The target was the ribonuclease VapC: MIVADTNVVSELMKDRPDPGVLTWAAALDQSEVTISVVTVQEIERGLSRLPAGRRQRTLTGRWHQVLEAYADTILVYDVPAAQAAATVLVHREKAGRPIALADAEIAGTCVSQDAALATRNTTDFTGIPGLTLIDPFA

The starting design was a helical minibinder of 73 residues: LSKRDEAKLGIKAYIYAQKWKYFVNSNPKYSKAEKKRLRQYYINQIYEAARDLGVTDPKEQERVVREAFKAIQ

Co-folded model of the target and the binder:
């Protein structure tokens, strides 16, 4: 199972997505991919910040198609995910490399589900025990 | 067939339409005829994805293709 990070999902929503991300996404079995509820919050926040107009409506429509496709499989931020996220936060604090809360929540969700994380920013997640990383932009 | 499977097909169709737009339609090495032929190649990939997801109604398949190519304009 692969969790697509917020920057991967938003890249695929663009008018001109990165060619590597397009090729990667075209080769994927859609049944192996999902998103975290944290990504839902981040994308909804980003869309709410856009001025009302054609751009916002277009991106909202593309986003709702993603939600429709993955509604049953979106990974919730439950107790096991929160416990794993706390471990990630403390691990990174002790290493002197603090991680953003949202990234720790996504990483903890992935670790608790034994899921790989597909992200543009693999260096932000380097060294997290039990986390497999995929860079679709490579 | 669920609305979810239809939404998954729509995402896949959009990705294939974007690949055609980016790799074929914007490429000056392809003639107009070659661009049209390669567009049909990507449309056929959408039909294969539709079959794999159990979307077998030709009317729904044609709607998905039409919406995908409209979305990349």
């Amino acid at each position: 199972m692969i969790v697509a990070d917020t920057n991967v999902v938003s890249e695929l929503m663009k008018d001109r997505p990165d060619p590597g991300v397009l090729t990667w996404a075209a080769a994927l079995d859609q049944s192996e991919v999902t998103i975290s509820v944290v990504t839902v919050q981040e994308i909804e926040r980003g869309l709410s910040r856009l001025p009302a107009g054609r751009r916002q409506r277009t991106l909202t429509g593309r986003w709702h198609q993603v939600l429709e496709a993955y509604a049953d499989t979106i990974l919730v931020y439950d107790v096991p995910a929160a416990q794993a996220a706390a471990t990630v936060l403390v691990h990174r604090e002790k290493a002197g490399r603090p991680i953003a809360l949202a990234d720790a929540e996504i990483a903890g969700t992935c670790v608790s589900q034994d899921a790989a994380l597909a992200t543009r920013n693999t260096t932000d997640f380097t060294g997290i025990p039990g986390l497999t990383l995929i860079d679709p932009f490579a | 067939l669920s609305k979810r499977d239809e939404a998954k097909l729509g995402i896949k169709a959009y990705i294939y339409a974007q690949k055609w737009k980016y790799f074929v339609n914007s490429n000056p090495k392809y003639s107009k005829a070659e661009k049209k032929r390669l567009r049909q190649y990507y449309i056929n990939q959408i039909y294969e994805a539709a079959r794999d997801l159990g979307v077998t109604d030709p009317k729904e398949q044609e709607r998905v293709v039409r919406e995908a190519f409209k979305a990349i304009q």

The site on VapC comprised helices and loops from Leu12 to Gln30, together with a helical stretch from Arg62 to Tyr70 and the nearby loop residue Asp72. All structures and effects on binding described here were computed, not measured.

The binding outlook for L53F was likely neutral relative to the starting design, which could not be placed reliably on VapC. The new phenylalanine, in binder helix 2, found no consistent partner on the target and was not kept.

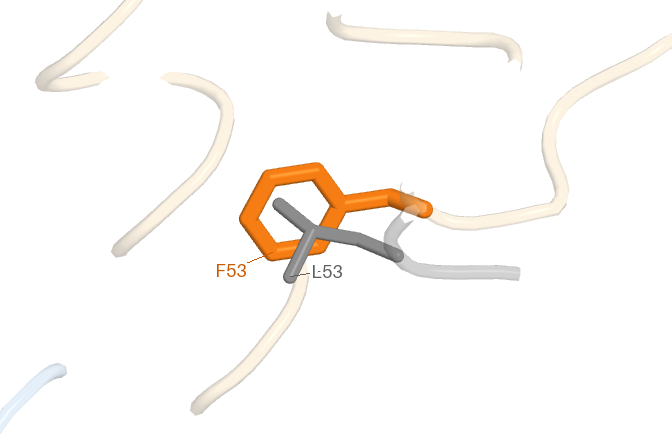
L53F is shown with the old side chain gray and the new one orange; target residues, blue in close-ups, are too distant to be drawn here. In every panel, a dashed line is a polar contact in that particular model; the description keeps to bonds found in a majority of the models.

K32E/L53F was modeled next and appeared to leave binding unaffected. With a charge reversed and a ring added in binder helix 2, the complex remained too uncertain to interpret, and the starting design stayed in place.

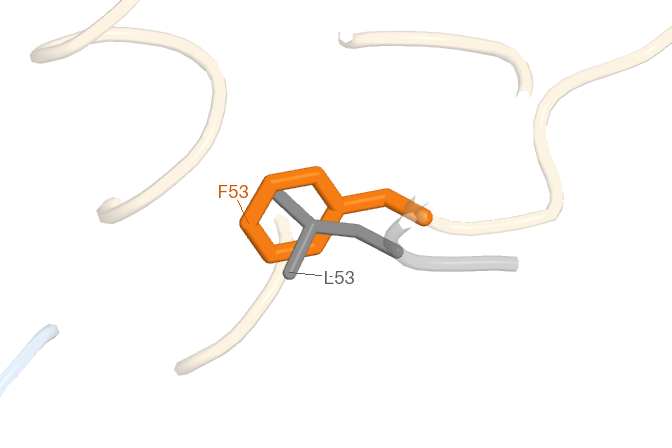
L53F is shown in the K32E/L53F mutant, with no target residue near enough to draw.

The R4D mutant was compared with the starting design and predicted to bind worse. It turned a positive charge in binder helix 1 negative, but neither design had a dependable placement from which to explain the loss.

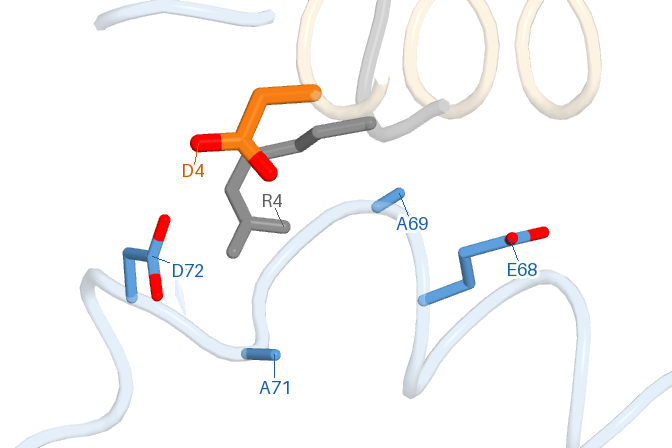
R4D is shown with target Glu68, Ala69, Ala71 and Asp72.

For K19L, the predicted binding outlook was strongly positive. Where the design with Lys19 had no settled position, the mutant docked with Leu19 of helix 1 against target Leu22. A nonpolar side chain probably suited this neighbor because it could be buried without the cost of stripping water from a charge. This became the best design so far and the basis of the following mutants.

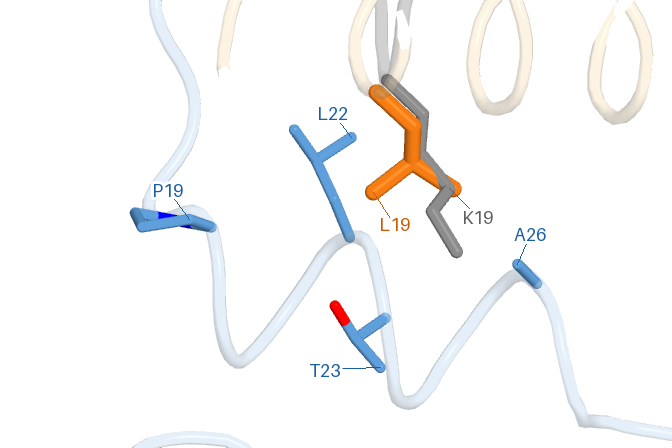
K19L is shown with target Pro19, Leu22, Thr23 and Ala26.

When K12L/L53H was modeled, it appeared to impair binding severely. Binder Lys12, in helix 1, had hydrogen-bonded to the backbone of target Ala26 and Leu28 and rested against Ala26 and Gln30. Leucine, with no side-chain donor, only grazed Ala26, while binder His53 lost leucine's faint contact with target Gln30. Contacts from binder Lys8 to target Gln30 and binder Ile15 to target Ala25 were also disrupted. Removing Lys12 was the likelier cause, although the replacements were not separated.

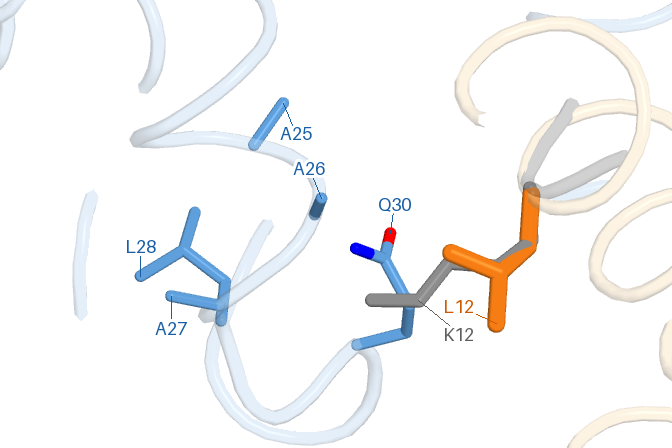
K12L is shown with target Ala25, Ala26, Ala27, Leu28 and Gln30.

Set against the best design so far, the Y22V mutant was predicted to bind worse. Valine in helix 1 kept the tyrosine's contact with target Pro19 and added Leu22, and a backbone hydrogen bond formed between binder Ala71 and target Arg62. However, binder Lys8 lost its backbone hydrogen bond with target Gln30, and binder Lys12 and Ile15 lost their packing with target Ala26 and Leu22, respectively. These losses along the helix may have outweighed the gains.

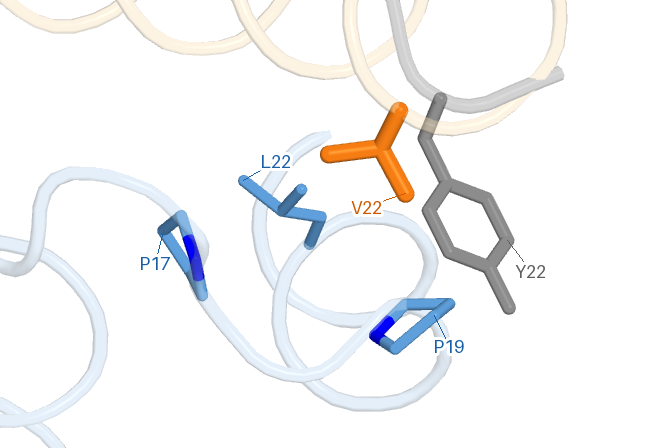
Y22V is shown with target Pro17, Pro19 and Leu22.

The computed outlook for A7L/K8H was strongly negative. Binder Ala7, in helix 1, had nestled among target Gln65, Glu68 and Ala69, and leucine retained only the latter two. Binder His8 exchanged lysine's hydrogen bond with target Gln30 for one to the Ala69 backbone and also reached Tyr70. Although binder Tyr22 gained contacts with target Asp15, binder Lys3, Arg4 and Ile11 all lost packing. The larger leucine may have wedged the helices apart, but histidine could have shared the blame.

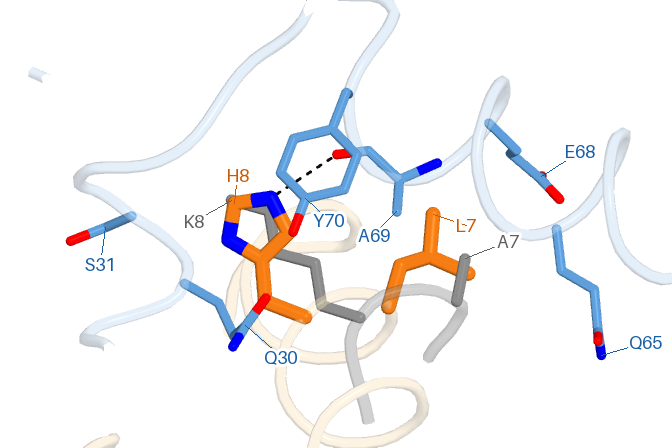
A7L/K8H is shown with target Gln30, Ser31, Gln65, Glu68, Ala69 and Tyr70.

Modeled on the K19L background, L53F appeared to impair binding. Binder Leu53 had brushed target Gln30, whereas phenylalanine made no lasting contact. Binder Lys8 also lost its hydrogen bond with target Gln30, and binder Lys12 its packing against target Ala26, suggesting an indirect effect on the seating of helix 1.

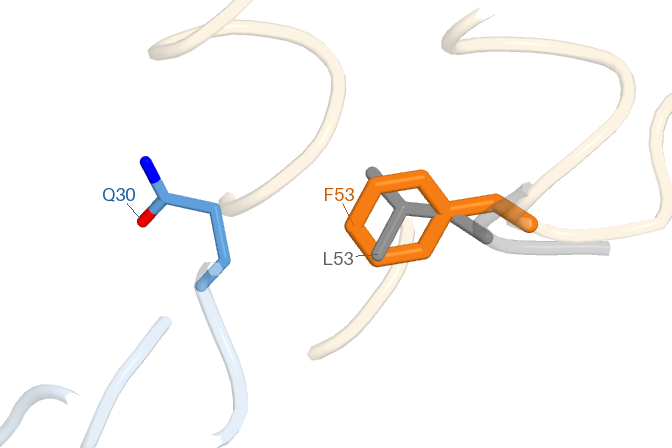
L53F is shown with target Gln30.

The R4H mutant was judged about equal to the best design so far in predicted binding. Binder Arg4 had lain against target Ala69 and formed a salt bridge with Asp72. Histidine still touched Asp72 and hydrogen-bonded to the target Glu68 backbone. This perhaps offset the loss of both the salt bridge and a hydrogen bond from binder Tyr14 to target Arg62. Arginine was retained.

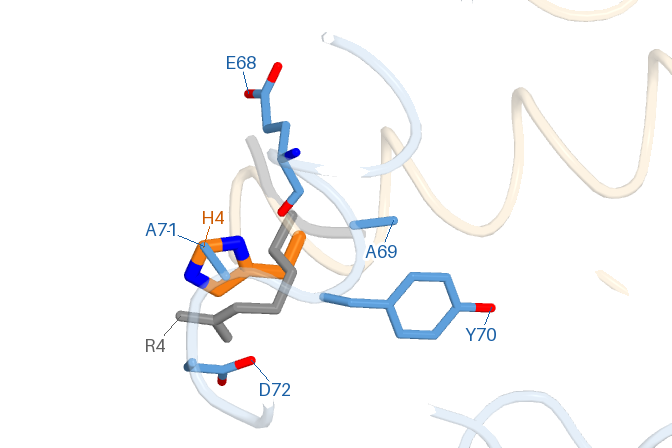
R4H is shown with target Glu68 through Asp72.

For Q18N, the predicted binding outlook was negative. Binder Gln18, in helix 1, had sat against target Pro17 and Leu22 while hydrogen-bonding to the Asp15 backbone. Asparagine preserved the packing but not the bond, probably because its amide, one methylene closer to the helix, could not reach the target loop.

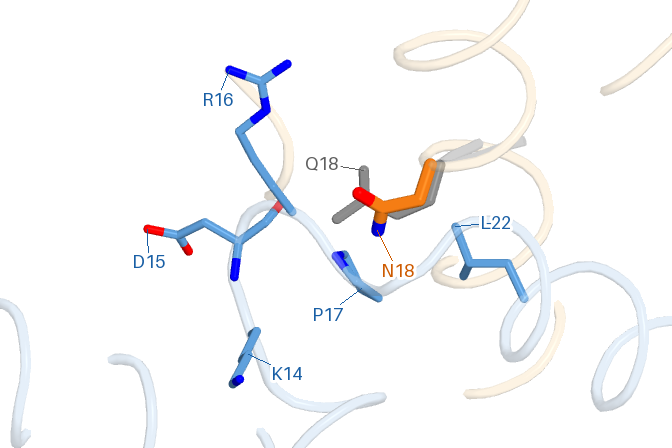
Q18N is shown with target Lys14, Asp15, Arg16, Pro17 and Leu22.

As modeled, L19R/R39K appeared to weaken binding greatly. Binder Arg19 kept the contact with target Leu22 and added Thr23, while position 39 in helix 2 had no consistent target contact before or after. Position 19 was therefore the likelier cause, though it was not isolated. Like the original lysine, arginine put a charge beside a nonpolar surface.

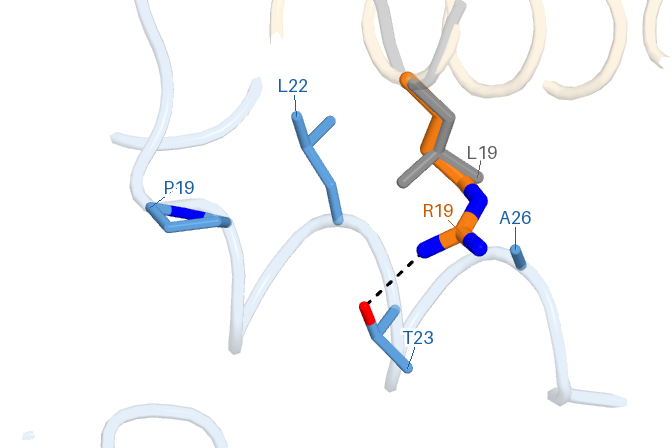
L19R is shown with target Pro19, Leu22, Thr23 and Ala26.

Compared with the best design so far, the K8T/I11L mutant was predicted to bind far worse. Binder Thr8 still touched target Gln30 but lost the hydrogen bond there and the contact with Ala69. Binder Ile11 had fitted against target Gln65 and Val66, whereas leucine only skimmed these and their neighbors. Binder Lys12 also lost its hold on target Ala26 and Leu28, although binder Ala71 gained a backbone hydrogen bond with target Arg62. Reach at position 8, shape at position 11, or both may have mattered.

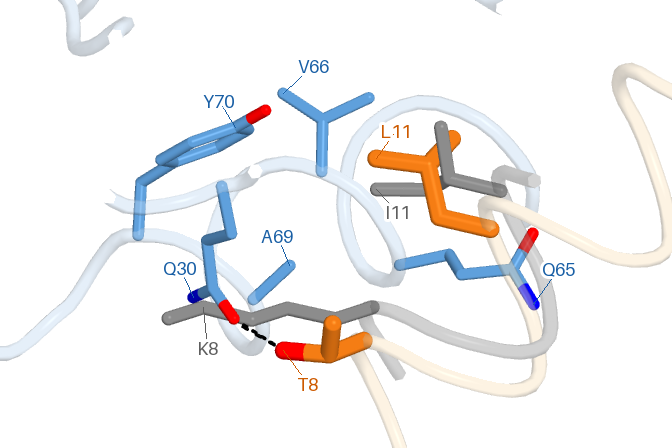
K8T/I11L is shown with target Gln30, Gln65, Val66, Ala69 and Tyr70.

The modeled outlook for A7R was strongly negative. Alanine's close fit against target Gln65, Glu68 and Ala69 gave way to a complex with no reliable arrangement. Together with A7L/K8H, this suggested that binder position 7 had little room, even for a positive side chain near a glutamate.

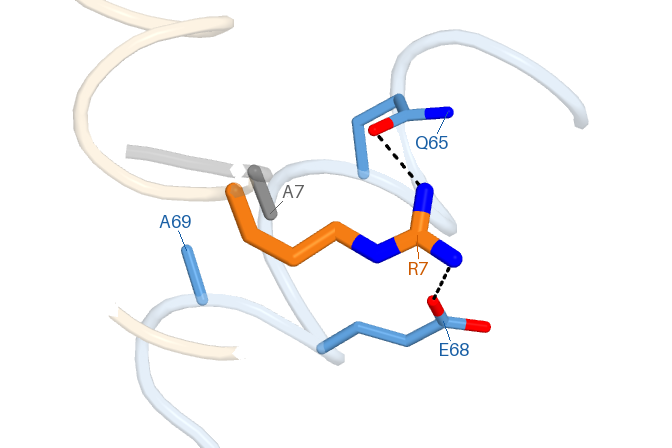
A7R is shown with target Gln65, Glu68 and Ala69.

Y22V/F23M was modeled and appeared to enhance binding. Both aromatic residues in binder helix 1 had leaned on target Pro19. Their replacements kept that contact, and valine added target Arg16 and Leu22. Binder Tyr14 moved its hydrogen bond from target Arg62 to the Leu12 backbone, binder Lys21 bonded to the target Asp15 backbone, and binder Ile11 reached target Tyr70. Binder Lys8 and Lys12 suffered the same losses as with Y22V. Since Y22V alone had fared worse, methionine made the difference alongside valine, perhaps because its flexibility let the helix settle against the loop. Both replacements joined K19L in the best design so far.

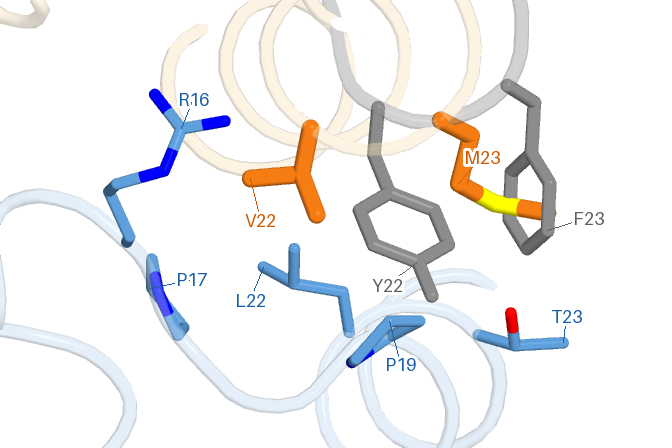
Y22V/F23M is shown with target Arg16, Pro17, Pro19, Leu22 and Thr23.

The L53F mutant of this new design was predicted to bind better than its parent. Binder Leu53 had no persistent target contact here, and phenylalanine lightly touched target Gln30, while binder Ile11 lost its contact with target Tyr70. These small changes did not explain the gain. L53F was carried forward.

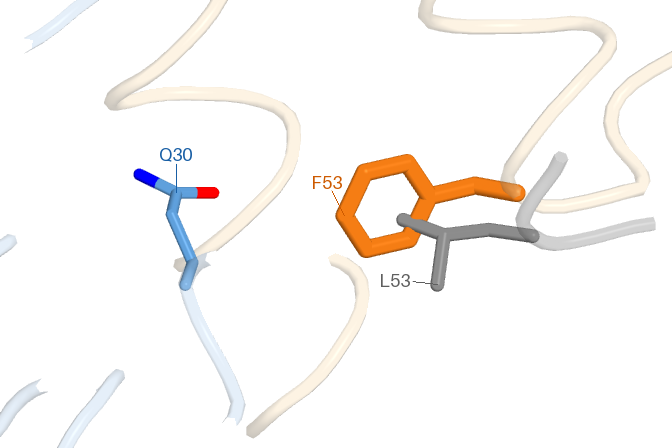
L53F is shown beside target Gln30.

The binding outlook for V22A was computed to be neutral. Binder Val22 had rested on target Arg16, Pro19 and Leu22, and alanine only grazed the latter two. Binder Met23 lost its contact with target Pro19, while binder Lys12 gained one with target Gln30. Valine's packing thus seemed dispensable in this background, but it was retained.

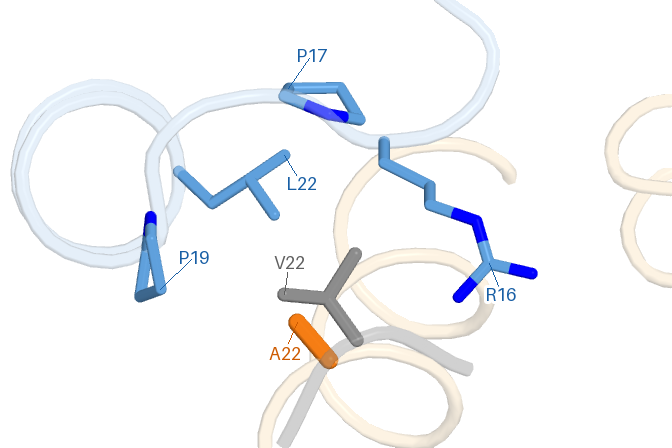
V22A is shown with target Arg16, Pro17, Pro19 and Leu22.

In the model, K12F appeared to impair binding severely. Binder Lys12 had donated a hydrogen bond to the target Ala26 backbone, whereas phenylalanine merely brushed Ala26 and Gln30. In agreement with K12L/L53H, this suggested that nonpolar bulk could not substitute for a long hydrogen-bond donor.

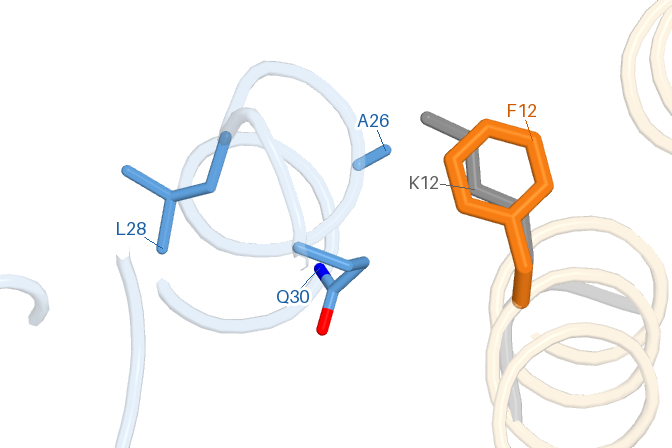
K12F is shown with target Ala26, Leu28 and Gln30.

The best design overall was K19L/Y22V/F23M/L53F, with a confidently modeled interface and far better predicted binding than the start: LSKRDEAKLGIKAYIYAQLWKVMVNSNPKYSKAEKKRLRQYYINQIYEAARDFGVTDPKEQERVVREAFKAIQ

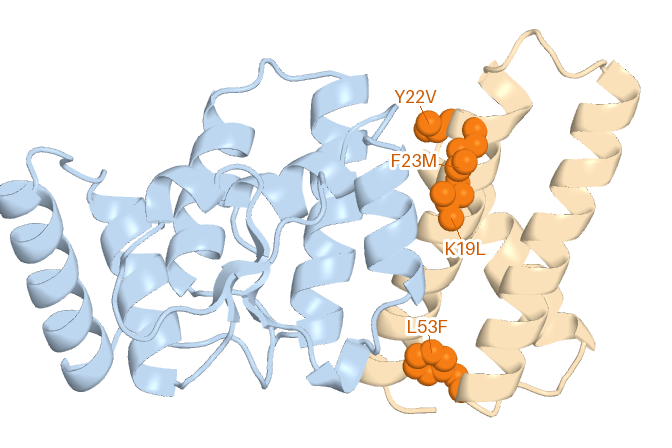
The whole final complex is shown with VapC pale blue, the binder pale orange and the side chains that differ from the start as orange spheres.

The predictions favored an interface carried by binder helix 1, with a nonpolar residue at position 19 against target Leu22 as the clearest gain. They favored a small alanine at position 7 against the target helix around Ala69, and keeping Lys8 and Ile11 on the same face, although neither was varied alone. They also favored polar side chains long enough to reach the target backbone: binder Lys12 for target Ala26, and binder Gln18 for the target loop at Lys14 and Asp15.

Binder position 4, near target Asp72, accepted arginine or histidine, and position 22 accepted valine or alanine in designs carrying Met23. Phe53 helped only after the other replacements were present, having been neutral or harmful earlier. The predictions argued against bulk at binder position 7, nonpolar residues at 12, a shortened amide at 18, positive charge at 19 and aspartate at 4.